Q: How can a small helical binder grip a patch of strands and loops where greasy side chains lie among charged groups and exposed backbone?

A: It has to cover the greasy parts without stranding polar groups away from water. Here the target is a tail terminator from Actinomycetes. All structures and outcomes are model predictions, so experiments might show something different.

Q: The target sequence is: MTLTEEVANLLVSLDVGTYHADGTPGGTIYLTALPPRPDVALAVALYGGGSEASVLHPYDEPRVQVRTRGTAEDVRTGERLAQDAYDALHGLGMRTMPGGTWLQLAVGLQSGPAYMGRDDSGRHEWTVNVRIEVQRSTPNRTG

The starting 80-residue minibinder is: MSKELREEFIRILEEKAEEVLEEAAQEPGFDYNAYAIKYAQFAAKEVSRFQRLAGPAANKEVKEIAQSVYERMKERLAAL

Predicted starting complex, target first:
């Protein structure tokens, strides 16, 4: 299970949405990119951390972007989903993520969702950016 | 983990939790998440330290204690 997938499953465990690892229809949480459907959906992506990685400790601070989309008719549908993700993640910590990674703390990089505009189909998109602090043992870093 | 290490770990975490709660209670309109995060940053350092002191066999117990104290501290912070 990748760290991106662990975050997707973490959001499922926090009742933010549904993730179908086998790609079957009906899920609302996706990895990396938003699919053409459903209209109301959430994608999880990792991007560069803000600090230098530790050589001696099994500790990293990756940044997570949650991108949501709502219906074209109602700008609030994507915002609600983004707010749910922010509220579930900001201040979460001291727990084991799905897949075994220790989540020390998750901190929002801005207060709440940010509006990103409409996609080609007129659907409204939002983002939430979160820094997570994680511990994972590897052959070169243990703890 | 030895009984002595466990009791010391809990005591250290609970003392910090009380400190954070007292500080928050003295500030009208305090920022809940700022105080929760302040505690969590302290607790993270203690988790790492006690994992080293107690060894890998105690990792599950260290994490369970840390999770329990943090959740309880957040409940109390929300009740202020």
């Amino acid at each position: 299970m990748t760290l991106t997938e662990e975050v997707a499953n973490l959001l499922v465990s926090l009742d933010v949405g549904t993730y179908h690892a086998d790609g079957t229809p009906g899920g609302t949480i996706y990895l990396t990119a938003l699919p053409p459907r459903p209209d109301v959906a959430l994608a999880v992506a990792l991007y560069g951390g803000g600090s230098e990685a530790s050589v001696l400790h099994p500790y990293d601070e990756p940044r997570v972007q949650v991108r949501t989309r709502g219906t074209a008719e109602d700008v609030r549908t994507g915002e609600r989903l983004a707010q749910d993700a922010y509220d579930a993640l900001h201040g979460l910590g001291m727990r084991t993520m799905p897949g075994g990674t220790w989540l020390q703390l998750a901190v929002g990089l801005q207060s709440g969702p940010a509006y990103m505009g409409r996609d080609d189909s007129g659907r409204h998109e939002w983002t939430v950016n979160v820094r997570i602090e994680v511990q994972r043992s590897t052959p070169n870093r243990t703890g | 983990m030895s009984k002595e290490l466990r009791e010391e770990f809990i005591r250290i975490l609970e003392e910090k939790a009380e400190e954070v709660l007292e500080e928050a209670a003295q500030e009208p309109g305090f920022d809940y998440n700022a105080y929760a995060i302040k505690y969590a940053q302290f607790a993270a350092k203690e988790v790492s330290r006690f994992q080293r002191l107690a060894g890998p066999a105690a990792n599950k117990e260290v994490k369970e204690i840390a999770q329990s104290v943090y959740e309880r501290m957040k409940e109390r912070l929300a009740a202020l």

What does threonine in place of the binder's Gln67 do?

A: Gln67, on helix 3, rests against the target's Met94 and Arg95. The mutation is predicted to be neutral. Threonine trades that packing for a hydrogen bond to the Met94 backbone, perhaps an even exchange, and the parent sequence, the best so far, stays.

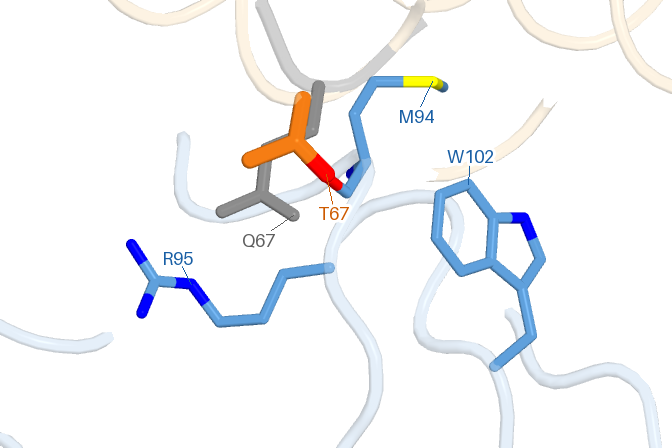
Threonine (orange) in place of Gln67 (gray), beside target Met94, Arg95 and Trp102 (blue). These views use one predicted model apiece and draw its polar contacts as dashes; only those that persist from model to model count as bonds in the text.

Q: What about arginine in place of Ile37, valine in place of Ala43 and histidine in place of Asn59?

A: Ile37, on helix 2, lies against target Leu105 and Val107, while Ala43 grazes Met94 and Asn59 grazes Gly143. Predicted affinity falls, and no reliable pose emerges. A charge on that greasy patch may be costly, but the mutations cannot be separated.

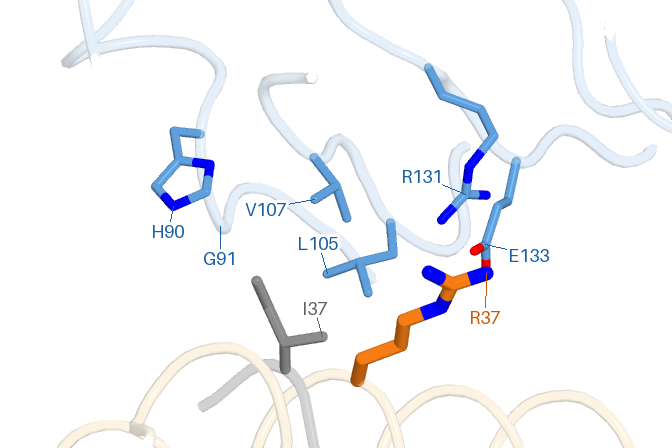
Arginine in place of Ile37, with target His90, Leu105 and Val107.

Q: And threonine in place of Lys63?

A: Lys63, on helix 3, leans on the target's Trp102. This variant is predicted to bind worse, with its placement uncertain. Threonine probably lacks the reach to lie along the ring.

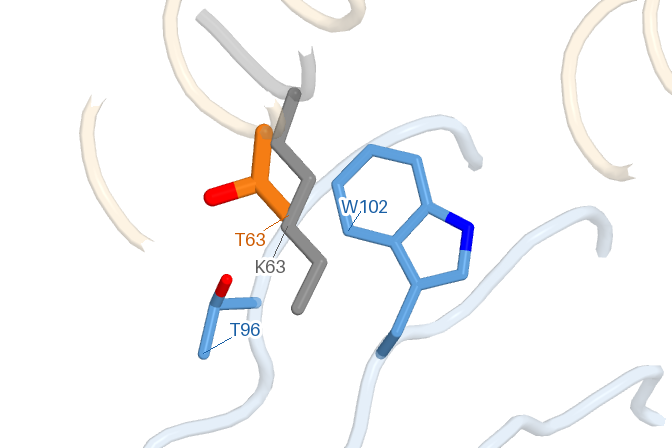
Threonine in place of Lys63, near target Thr96 and Trp102.

Q: How about valine in place of Ile37, with glutamate in place of both Val47 and Lys74?

A: Ile37 covers target Leu105 and Val107, Val47 skims Met94 and Trp102, and Lys74 brushes Gly91. The set is predicted to impair binding and gives no dependable pose. Lost packing or added negative charge could be responsible.

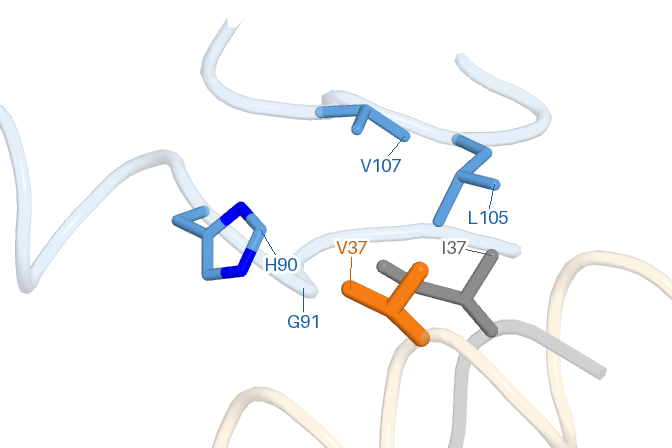
Valine in place of Ile37, with target Leu105 and Val107.

Q: What happens with alanine in place of Asn33?

A: Asn33, on helix 2, sits against the target's His90. Predicted affinity rises, and this becomes the parent sequence. Alanine hardly reaches His90, and binder Lys74 now lies near the similarly charged Arg95, so the contacts do not explain the gain. Alanine's preference for helices may contribute.

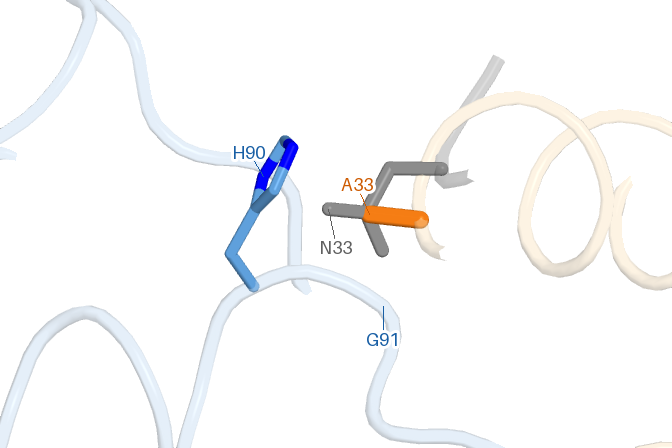
Alanine in place of Asn33, beside target His90 and Gly91.

Q: And tryptophan in place of Ile37?

A: Ile37 now nestles among target His90, Gly91, Leu105 and Val107. Tryptophan is expected to reduce affinity sharply. The binder has no trustworthy pose, plausibly because the double ring is too large for this spot.

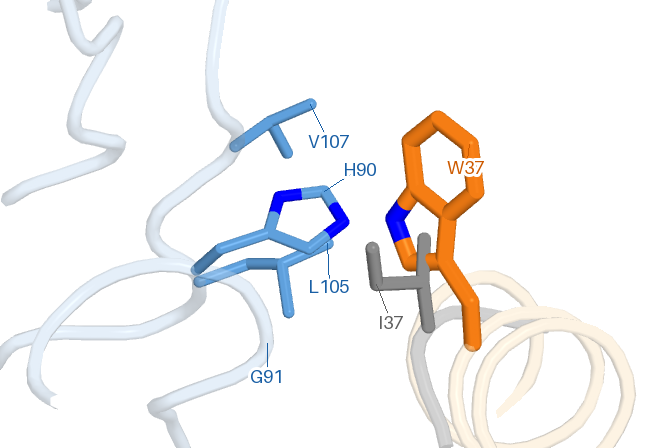
Tryptophan in place of Ile37, among target His90, Gly91, Leu105 and Val107.

Q: What of leucine in place of both Ala43 and Gln51, with histidine in place of Gln67?

A: Ala43 touches target Met94, Gln51 hydrogen-bonds to Gln135, and Gln67 meets Met94 and Arg95. The combination is predicted to be neutral and is not kept. Leu43 still touches Met94 and His67 bonds to its backbone, but Leu51 finds no lasting partner and Ile37 leaves His90. Gains and losses may cancel.

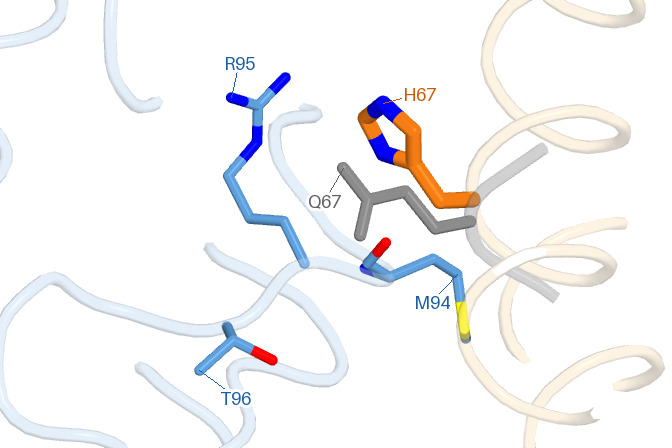
Histidine in place of Gln67, near target Met94 and Arg95.

Q: How does asparagine in place of Ala66 fare?

A: Ala66, on helix 3, is tucked against the target's Trp102. The variant is predicted to bind far worse and cannot be placed with confidence. A larger, polar group probably fits poorly against the ring.

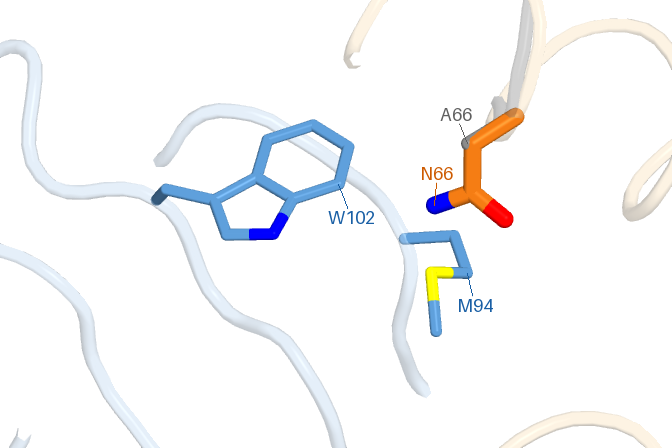
Asparagine in place of Ala66, laid onto the earlier design's pose beside target Met94 and Trp102.

Q: Suppose there is serine in place of Ala33, isoleucine in place of Gln41 and tyrosine in place of Gln51?

A: Ala33 and Gln41 only graze target His90 and Leu105, respectively, while Gln51 bonds to Gln135. Predicted affinity falls steeply, leaving the pose unresolved. Tyrosine may disrupt that bond, though any of these mutations could contribute.

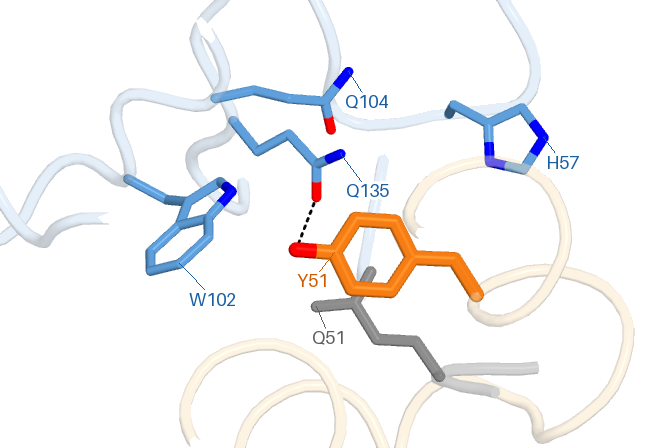
Tyrosine in place of Gln51, with target His57, Gln104 and Gln135.

Q: And leucine in place of Ala44?

A: Ala44, on helix 2, faces the target's Gln104 at close range. The mutation is predicted to be deleterious. Leucine keeps that contact and also reaches Met94, so the contacts alone do not explain the loss. Its bulk may crowd a close fit.

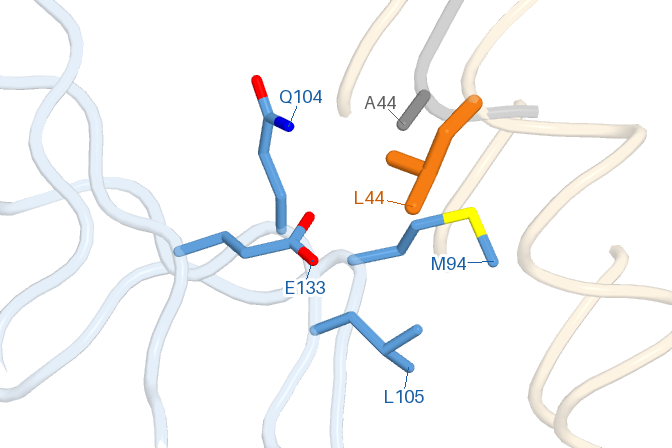
Leucine in place of Ala44, near target Met94 and Gln104.

Q: What about leucine in place of Ala40, phenylalanine in place of Val47 and asparagine in place of Gln67?

A: Ala40 touches target Leu105, Val47 skims Met94 and Trp102, and Gln67 rests on Met94 and Arg95. Together they are predicted to improve binding, and all enter the parent sequence. Leu40 spans Gly93, Met94 and Leu105, Phe47 meets Trp102, and Asn67 hydrogen-bonds to the Met94 backbone, although Ile37 loses Leu105. Leucine may fill space beside the glycine, but this trial cannot assign credit.

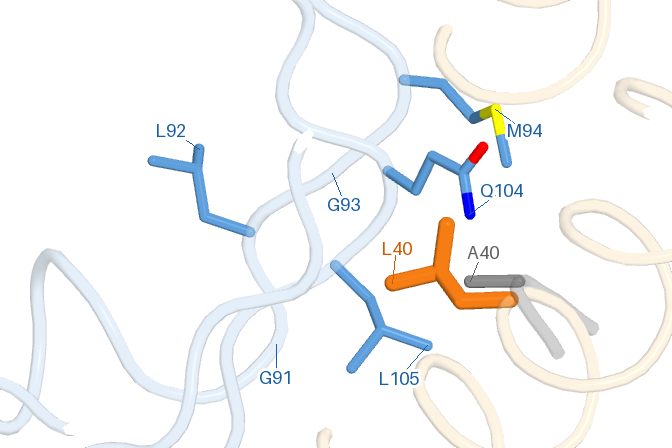
Leucine in place of Ala40, with target Gly93, Met94 and Leu105.

Q: What does tyrosine in place of Lys63 do?

A: Lys63 still lies along the target's Trp102. Tyrosine is predicted to impair binding severely, and no convincing pose appears. A rigid ring apparently cannot stand in for a long, flexible, positively charged chain.

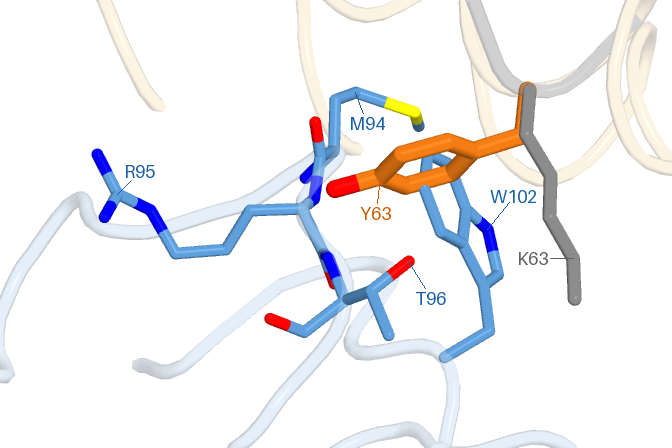
Tyrosine in place of Lys63, laid onto the earlier design's pose near target Thr96 and Trp102.

Q: And glycine in place of Ala33, leucine in place of Gln51 and proline in place of Glu71?

A: Ala33 now contacts target His90, Gln51 bonds to Gln135, and Glu71 forms a salt bridge with Arg95. This variant is predicted to bind much worse, with no clear placement. Glycine and proline both tend to destabilize helices, and neither Leu51 nor Pro71 can make the old polar link, so the cause may be shared.

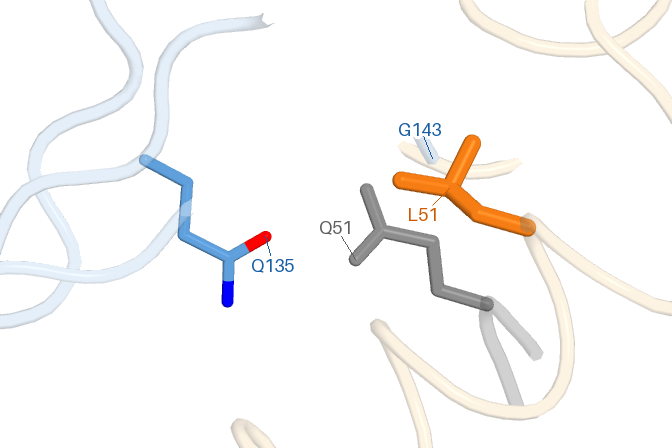
Leucine in place of Gln51, near target Gln135 and Gly143.

Q: How about alanine in place of Leu40, arginine in place of Gln51 and glutamate in place of Asn67?

A: Leu40 covers target Gly93, Met94 and Leu105, Gln51 bonds to Gln135, and Asn67 bonds to the Met94 backbone. Predicted affinity falls greatly. Arg51 keeps the Gln135 bond and reaches Gly143, but Ala40 retains only Leu105, Glu67 touches Met94 and Arg95 without the backbone bond, and Ile37 loses Val107. The losses around Met94 are a plausible, unproven cause.

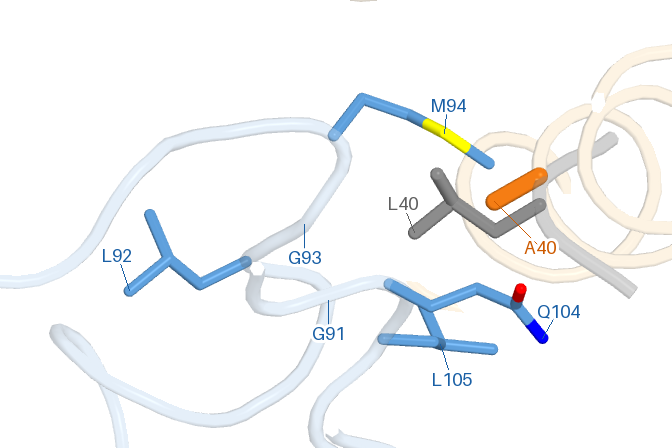
Alanine in place of Leu40, with target Gly93, Met94 and Leu105.

Q: What happens with valine in place of Phe47?

A: Phe47, on helix 2, presses on the target's Trp102. Restoring valine is expected to enhance affinity, and it joins the parent sequence. Val47 and Ala43 both settle against Met94, suggesting that the smaller side chain lets the helix sit closer. The earlier gain therefore probably came from Leu40, Asn67 or both.

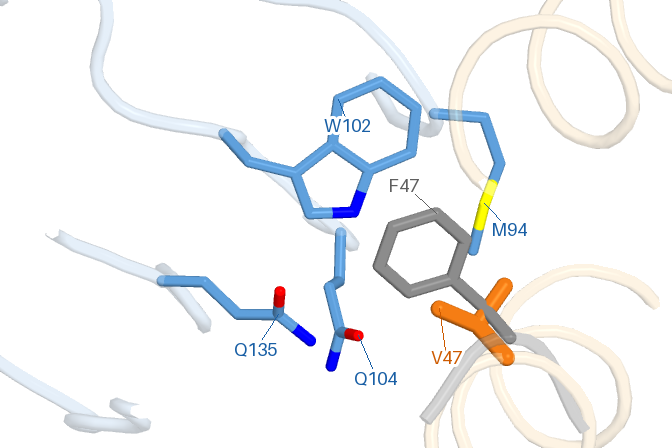
Valine in place of Phe47, beside target Met94 and Trp102.

Q: And glutamate in place of Lys63?

A: Lys63 lies on target Trp102 and hydrogen-bonds to the Gly143 backbone. The mutation is predicted to be strongly deleterious, and the pose becomes unreliable. Glutamate is shorter, oppositely charged and unable to donate that bond, which fits a need for both reach and an amino group.

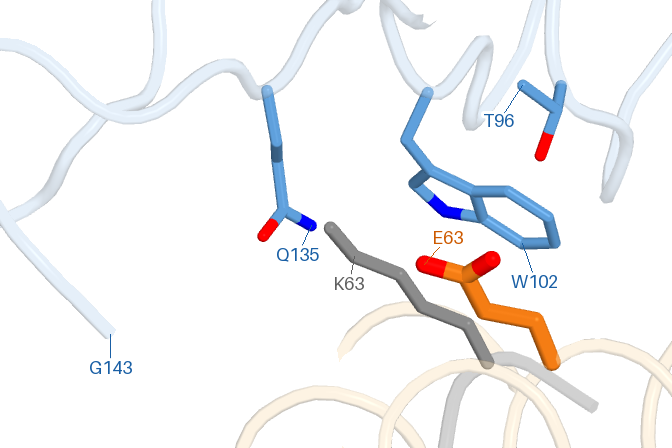
Glutamate in place of Lys63, near target Trp102 and Gly143.

Q: Which design comes out best overall?

A: It has alanine in place of Asn33, leucine in place of Ala40 and asparagine in place of Gln67. It is predicted to bind far better than the start, with a confidently modelled interface.

Its sequence is: MSKELREEFIRILEEKAEEVLEEAAQEPGFDYAAYAIKYLQFAAKEVSRFQRLAGPAANKEVKEIANSVYERMKERLAAL

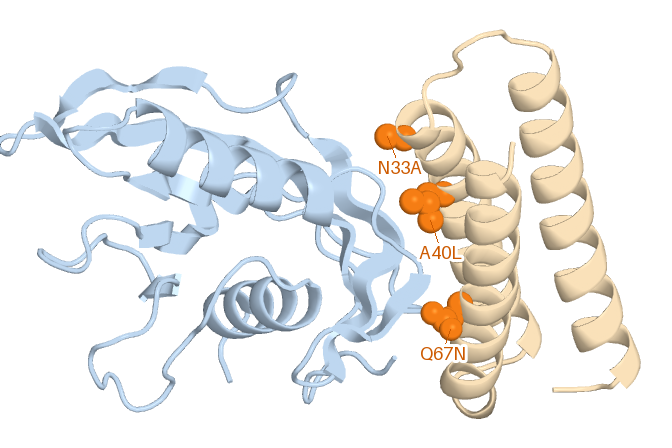
The final complex, with the target pale blue, the binder pale orange and side chains that differ from the start as orange spheres.

Q: What does this target want from a binder?

A: The predictions favor medium-sized hydrophobic side chains on helix 2: Ile37 against the target's His90, Gly91 and Val107, Leu40 across Gly93, Met94 and Leu105, and Val47 on Met94. They favor alanine at binder position 33, at 44 facing Gln104, and at 66 against Met94 and Trp102.

On helix 3, they favor Lys63, which lies along target Trp102 and bonds to the Gly143 backbone. The binder's Asn67 and Tyr70 bond to the backbone of Met94 and Gly91, respectively, while its Glu71 pairs with Arg95 and, from helix 2, Gln51 with Gln135. The individual worth of these polar links is less certain.

The predictions argue against aromatic bulk at 37 or 47, larger side chains at 44 or 66, replacing Lys63 and, more tentatively, glycine or proline within the helices.